# Antibody mutations against a biotin carboxyl carrier protein

The target was the biotin carboxyl carrier protein subunit of a Bacillales acetyl-CoA carboxylase.

Target sequence: MRIISSVSGTVNRLYVKEGQNVALNSIVAIIESMKMEIPIESNSVGKVIQLKVKIGEFVNEGDEIIELEK

Starting Fv (heavy chain H: and light chain L:, each numbered sequentially): VH: QVQLVQSGAEVKKPGASVKVSCKASGYDIEFEGVNWVRQATGQGLEWMGGMVPVADLEGYAQKFQGRVTMTTNTAISTAYMELSSLRSEDTAVYYCVRSQFVNANGRLSTFLDPWGQGTLVTVSS VL: QSVLTQPPSASGTPGQRVTISCSGSSSNIGSLFVSWYQQLPGTAPKLLIYSNNKRPSGVPDRFSGSKSGTSASLAIGGLQSEDEADYYCAATGGSSGSYAVFGGGTRLTVL

The two are predicted to dock like this:
Amino acid sequence: MRIISSVSGTVNRLYVKEGQNVALNSIVAIIESMKMEIPIESNSVGKVIQLKVKIGEFVNEGDEIIELEK
Amino acid sequence: QVQLVQSGAEVKKPGASVKVSCKASGYDIEFEGVNWVRQATGQGLEWMGGMVPVADLEGYAQKFQGRVTMTTNTAISTAYMELSSLRSEDTAVYYCVRSQFVNANGRLSTFLDPWGQGTLVTVSS
Amino acid sequence: QSVLTQPPSASGTPGQRVTISCSGSSSNIGSLFVSWYQQLPGTAPKLLIYSNNKRPSGVPDRFSGSKSGTSASLAIGGLQSEDEADYYCAATGGSSGSYAVFGGGTRLTVL
């Protein structure tokens, strides 16, 4: 399962780490877009396999930021 | 039932340090962290700083830069605030508090809830 | 002193409506969410309003919050004697080391 960025912007914060279990709709990242802090929620229940991005990295809308198992 | 329970009152002399502990239950401080707010007698609330360990987030109010250290021991669900070079104007009640985060129609909203019971630190010679 | 400006005191009689103002700037209230805290004598602050105008579970609907531009307001309708307390506004958020800025507090007296 893929969690994607809903906006283009800079990864401001990550609230999960690899191996963590996440719940549906939990806030996993903050993207700064046009001076606003946009929360990214998990779209599923699952375990974080990989963080695809780092704090400070620019992302485009639709880019994968977190990969979940199942 | 999220609860924050703080260490007991302290009396210190000027120039000393104080370390206040805050034990959290009902949530994981690694993921939501802890903030520290103080209140001198008869005065208002003053934010000192906070941290969220998983996010590698740590912030201090400029007034306390160089004098305050905030740490956590996530294995025992405990946060610490240490204030050094104490002065009489540091006499205050020190609160730990959880920062909650919610998605408010696509925007991040934060607020402070719940609060610990407070720890009175008295600095006198 | 405080970054946000509140009147130092307010008063009302039981049953009346009272409002408490909170003035800031574009860099705090104008761009951040506002929360309000009630502090009864001798106790820790308690969350009263979050996200500008939302009430947590257990807070009566006679408490309401609003925000317009760089100002926020707390309204207390149907004033009761137990509402006598100190009230603080806060603007919270931001990524560069400021998680909260508070108003100076308003002492509400119920006459």

All structures and binding outcomes described here were predicted by computation, and none was measured experimentally.

## Step 1. H:F101R and L:G97D

With H:F101R in CDR-H3 and L:G97D in CDR-L3, the variant scored above the starting design and became the parent, the design on which further mutations were made. H:F101 had only grazed target Y15 and I27, whereas the arginine packed against Y15. L:G97 had made no lasting contact, but the aspartate formed a salt bridge with target R13 and both hydrogen-bonded to and packed against Y15. Together, these gains probably outweighed a lost backbone hydrogen bond between H:L108 and target E37.

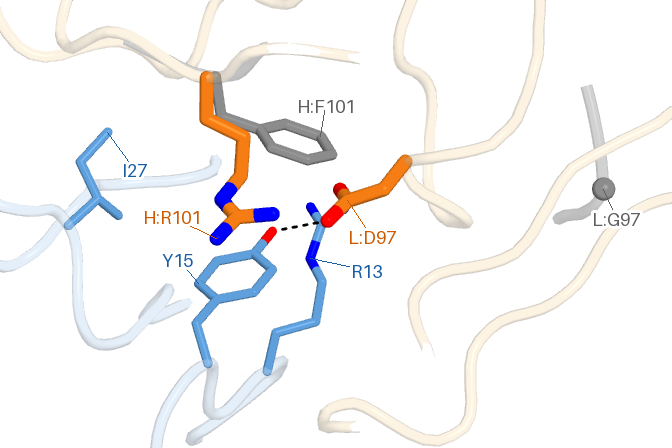
L:G97D and H:F101R near target R13, Y15 and I27, with the old binder laid onto the new pose, old side chains in gray, new ones in orange and target residues in blue. Each close-up shows one of several predicted models, with close polar atoms joined by dashes; a bond that most other predictions lack is treated as absent in the text.

## Step 2. H:V54W and H:G106E

H:V54W in CDR-H2 and H:G106E in CDR-H3 together scored below the parent. The valine had rested on the target's Y15–V16–K17 loop. Tryptophan kept K17 and gave up the other two for L14, hydrogen-bonding to its backbone. H:E106, like the glycine, only skimmed target E37, I38 and P39. H:A55 and L:D97 lost their packing on Y15, although H:F31 and H:R101 gained contacts there, suggesting that the bulky indole rearranged the fit around this loop.

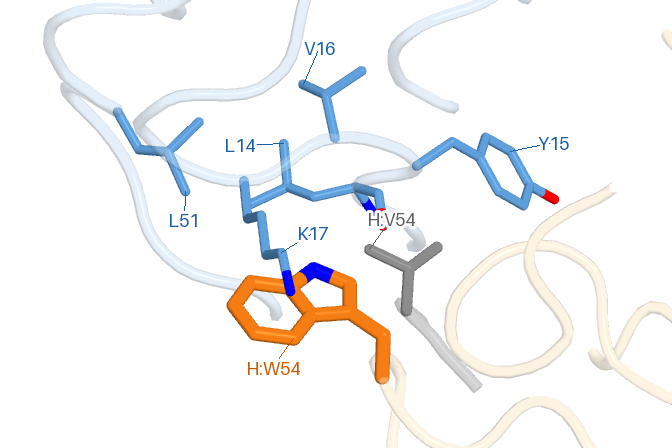
H:V54W with target L14, Y15, V16, K17 and L51.

## Step 3. H:R101L and L:G94E

The variant carrying H:R101L and, in CDR-L3, L:G94E scored below the parent. Leucine still packed on target Y15, and L:94 remained marginal, now brushing target N12 and E37. However, L:D97 lost its salt bridge with R13 and its hydrogen bond to Y15, and L:S95 lost its backbone hydrogen bond to R13. Either mutation might have unsettled this polar network.

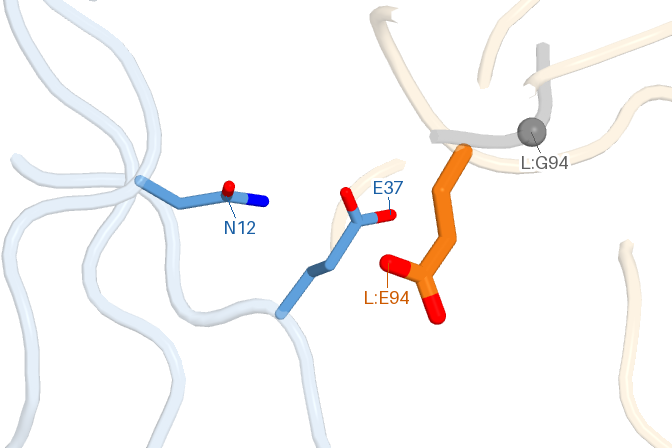
L:G94E with target N12 and E37.

## Step 4. H:R101V and H:N103T

Two CDR-H3 mutations, H:R101V and H:N103T, left the design scoring far below the parent. No reliable binding pose emerged. In the parent, H:R101 lay against target Y15, while H:N103 packed on P39 and E41 and hydrogen-bonded to E41. Short, β-branched replacements may have been unable to reproduce those contacts.

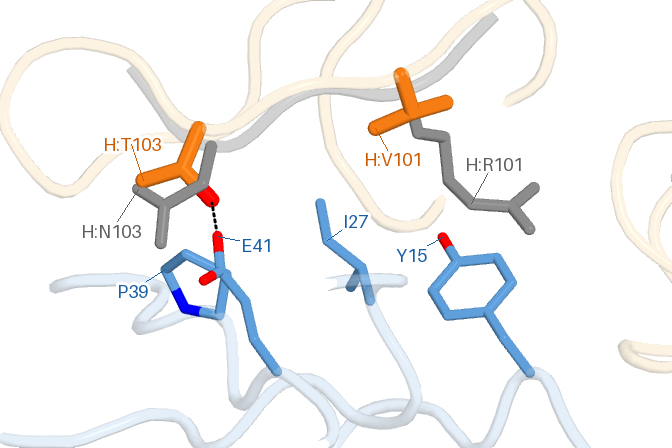
H:N103T and H:R101V with target Y15, I27, P39 and E41.

## Step 5. H:R101G and H:R107F

Pairing H:R101G with H:R107F, also in CDR-H3, gave a design that scored far below the parent. Its placement on the target was uncertain. Glycine removed the side chain that had packed on target Y15 and may have loosened the loop. H:R107 had only brushed target E37 and P39, but its replacement also removed a positive charge near an acidic residue.

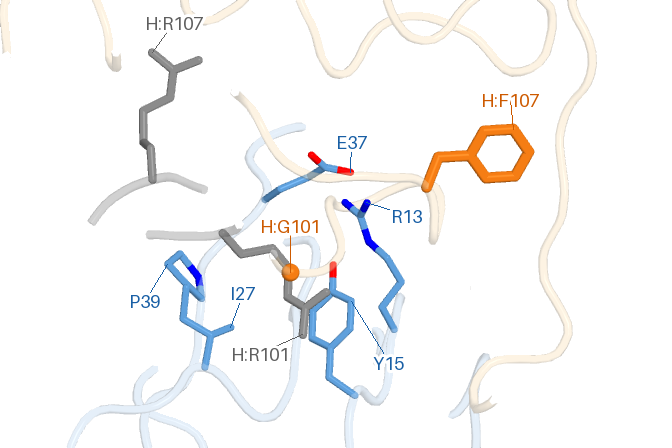
H:R101G and H:R107F near target R13, Y15, I27, E37 and P39, with the variant laid onto the earlier design's pose.

## Step 6. H:A55W and L:S95F

The combination of H:A55W in CDR-H2 and L:S95F in CDR-L3 scored below the parent. Tryptophan traded the alanine's packing on target Y15 for packing on I55 and a hydrogen bond to the L14 backbone. Phenylalanine lay against target E32 and E37, without the serine's backbone hydrogen bond to R13. H:L108 regained its hold on E37, but H:V54 left Y15 and V16, and L:D97 lost its salt bridge. The large rings apparently gained contacts at the expense of more useful ones.

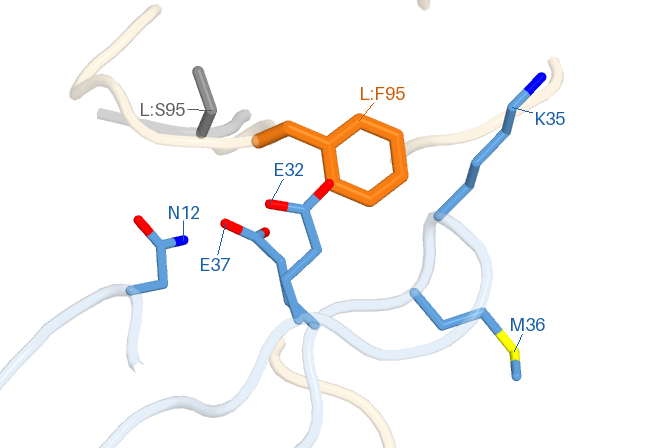
L:S95F near target N12, E32, K35, M36 and E37, with the old binder laid onto the new pose.

## Step 7. H:L57Y and H:R101G

When H:L57Y in CDR-H2 accompanied H:R101G, the design scored far below the parent. Again, no dependable pose was found. H:L57 had made only slight contact with target R13. The glycine shared with step 5 pointed to the loss of H:R101, and its packing on Y15, as a likely cause, although that mutation was never tested alone.

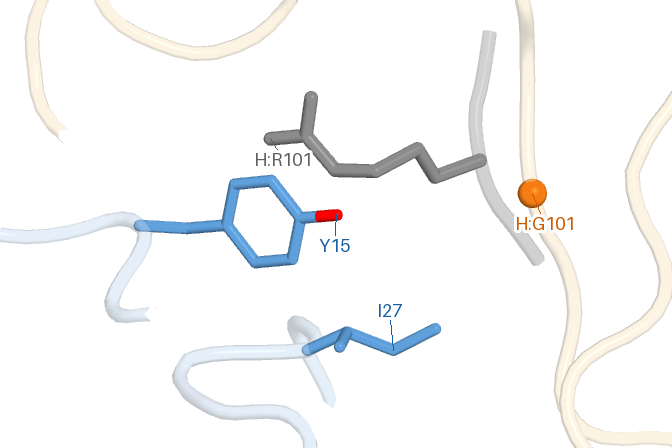
H:R101G with target Y15 and I27.

## Step 8. L:L32Y and L:T92A

L:L32Y in CDR-L1 and L:T92A in CDR-L3 scored above the parent and were carried forward. Neither original residue had touched the target consistently, and afterwards only the tyrosine grazed E37. Elsewhere, H:L108 recovered its packing and backbone hydrogen bond with target E37, and H:R107 packed on M36, while L:S95 lost its backbone hydrogen bond to R13. The benefit was plausibly indirect, through better seating of CDR-H3 along this target strand.

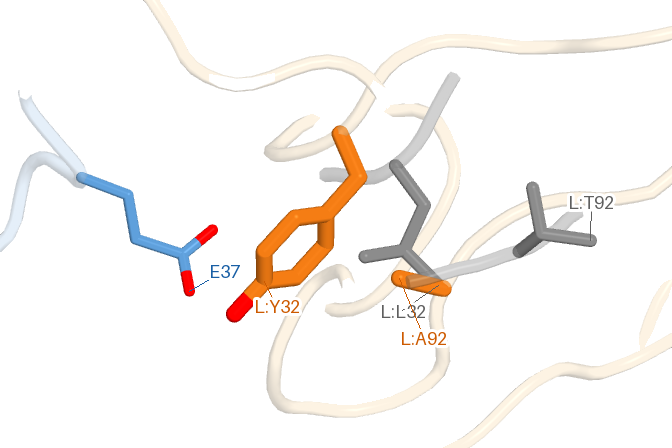
L:L32Y and L:T92A with target E37.

## Step 9. H:S99L and H:N105G

A design with H:S99L and H:N105G, both in CDR-H3, scored above the parent and replaced it. Neither position engaged the target before or after, and the only change at the interface was that L:D97 stopped packing on target Y15. The contacts did not explain the result, though an effect on loop conformation was possible.

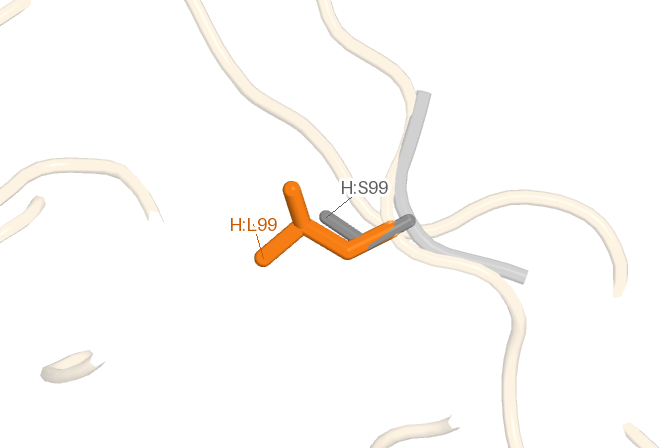
H:S99L, with no target residue close enough to be drawn.

## Step 10. H:N103D and L:D97P

Introducing H:N103D and L:D97P produced a variant scoring far below the parent. H:D103 lost the asparagine's contacts with target P39 and E41, consistent with replacing a hydrogen-bond donor by a negative charge beside a glutamate. Proline could sustain neither the salt bridge with target R13 nor the hydrogen bond to Y15, which it merely grazed. Two polar anchors thus disappeared at once.

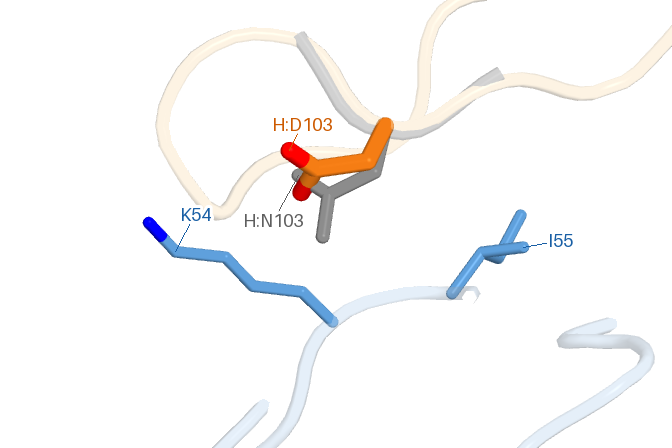
H:N103D near target K54 and I55, with the old binder laid onto the new pose.

## Step 11. H:N103D and H:G106E

Combined instead with H:G106E, H:N103D again scored far below the parent. The complex could not be modelled with confidence. In the parent, H:N103 bonded to target E41 and H:G106 lay close to E37, so two new carboxylates would probably have been repelled by this acidic strand.

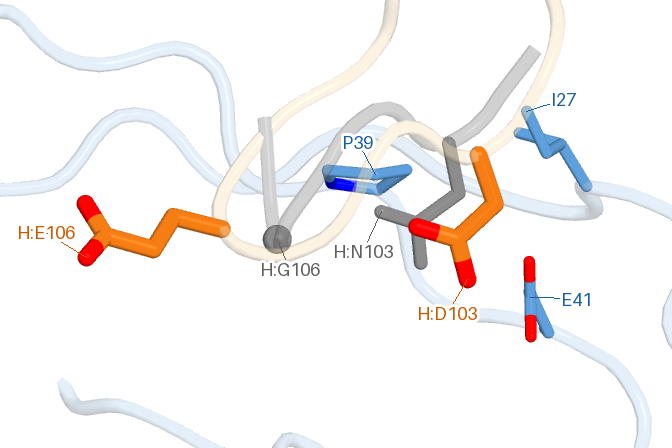
H:N103D and H:G106E near target I27, P39 and E41, with the variant laid onto the earlier design's pose.

## Step 12. H:L108F and L:Y32F

H:L108F in CDR-H3 and L:Y32F scored far below the parent. H:F108 retained the leucine's packing on target I30 and E37 and its backbone hydrogen bond, and additionally reached Y15, I27 and P39. L:F32 grazed E37 much as the tyrosine had. These contacts offered no clear explanation, but crowding by the larger H:108 side chain or loss of the L:32 hydroxyl could have contributed.

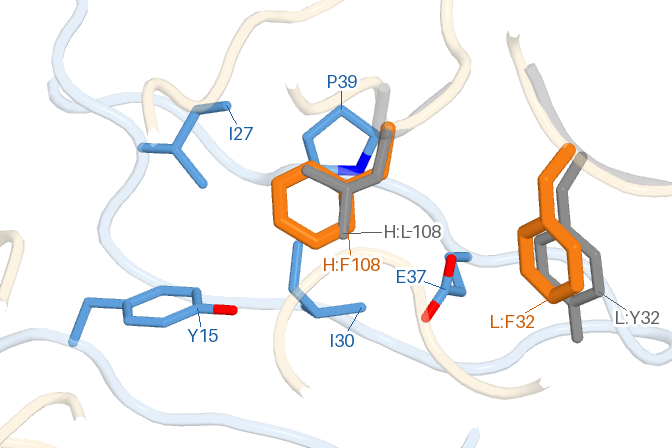
H:L108F and L:Y32F with target Y15, I27, I30, E37 and P39.

## Step 13. H:V54S and H:N103P

After H:V54S and H:N103P, the design scored far below the parent. Serine exchanged the valine's packing on target Y15, V16 and K17 for a hydrogen bond to the Y15 backbone. Proline, unable to donate the asparagine's hydrogen bond, only skimmed target I27, P39 and E41. H:V52 also left Y15, and H:F31 moved from Q20 to V16 and S26. The new contacts were apparently poor compensation for losses on both patches.

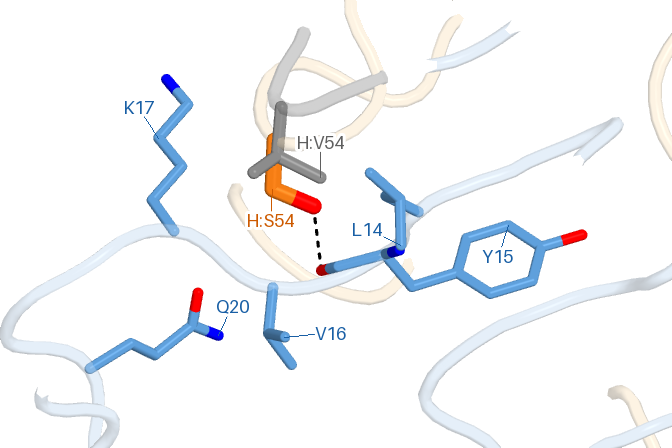
H:V54S with target L14, Y15, V16, K17 and Q20.

## Step 14. H:G106D and L:Y32F

The H:G106D and L:Y32F variant scored far below the parent. The pose shifted, and both positions lost their slight contact with the target, H:106 with E37, I38 and P39, and L:32 with E37. Repulsion between the aspartate and E37 was plausible, as every acidic variant at H:106 had scored below its parent. However, L:Y32F also featured in step 12 and could not be discounted.

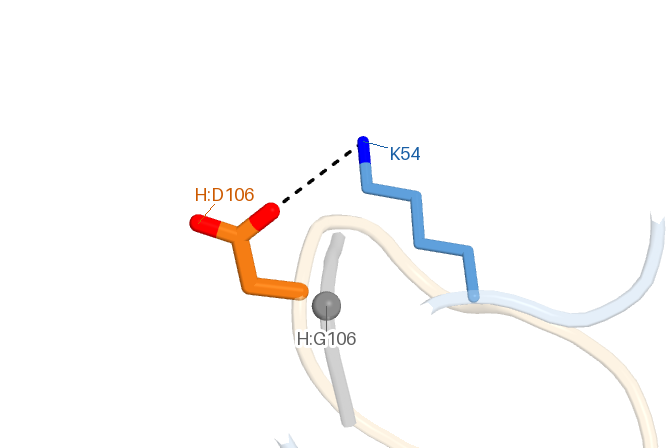
H:G106D near target K54, with the old binder laid onto the new pose.

## Step 15. L:S96D and L:D97T

Moving the CDR-L3 aspartate through L:S96D and L:D97T gave a design scoring far below the parent. L:D96 took over the salt bridge with target R13 but lacked the serine's backbone and side-chain hydrogen bonds to E37. L:T97 only brushed R13, without the hydrogen bond to Y15, and H:A55 also lost its packing on Y15. Pairing with R13 therefore seemed insufficient without the surrounding contacts.

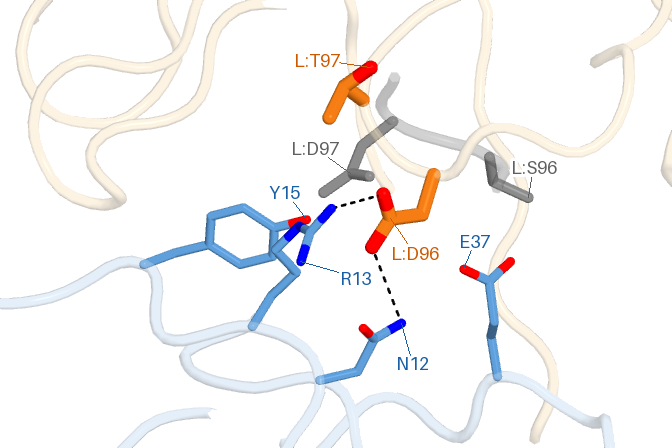
L:S96D and L:D97T with target N12, R13, Y15 and E37.

## The final design and the target's preferences

The design from step 9 was the best overall, scoring far above the start with a confidently predicted interface. It carried H:S99L, H:F101R, H:N105G, L:L32Y, L:T92A and L:G97D.

Final Fv: VH: QVQLVQSGAEVKKPGASVKVSCKASGYDIEFEGVNWVRQATGQGLEWMGGMVPVADLEGYAQKFQGRVTMTTNTAISTAYMELSSLRSEDTAVYYCVRLQRVNAGGRLSTFLDPWGQGTLVTVSS VL: QSVLTQPPSASGTPGQRVTISCSGSSSNIGSYFVSWYQQLPGTAPKLLIYSNNKRPSGVPDRFSGSKSGTSASLAIGGLQSEDEADYYCAAAGGSSDSYAVFGGGTRLTVL

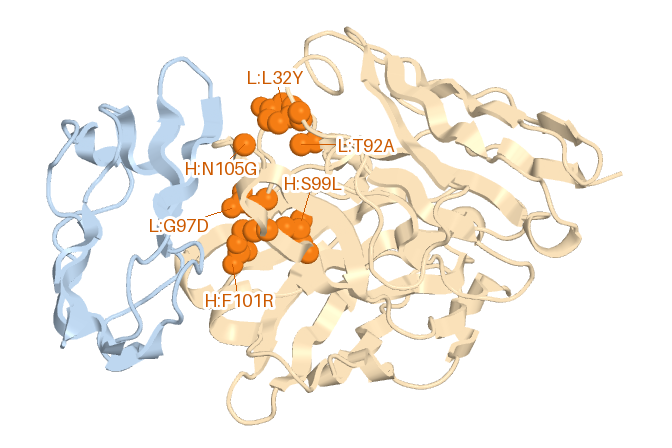
The final complex, with the target in pale blue, the binder in pale orange and side chains differing from the start as orange spheres.

Because mutations came in pairs, preferences at single positions remained inferences. Around target Y15, the predictions favored compact nonpolar side chains at H:V52, H:V54 and H:A55, together with the long arginine at H:101. H:E30 paired with target K17, and H:F31 packed on K17 and Q20. Target R13 was best served by an aspartate at L:97, which could also bond to Y15, supported by H:L57 and L:S95.

Along the target's M36–E41 strand, the predictions favored neutral hydrogen-bond donors, with L:S96 facing E37 and H:N103 facing E41. Leucine at H:108 supplied packing on I30 and a backbone bond to E37, with H:R107 on M36 and L:Y32 nearby. The predictions disfavored acidic residues at H:103 and H:106, short side chains at H:101, a serine at H:54, and aromatic bulk at H:54, H:55, H:108 or L:95, even where it created new contacts.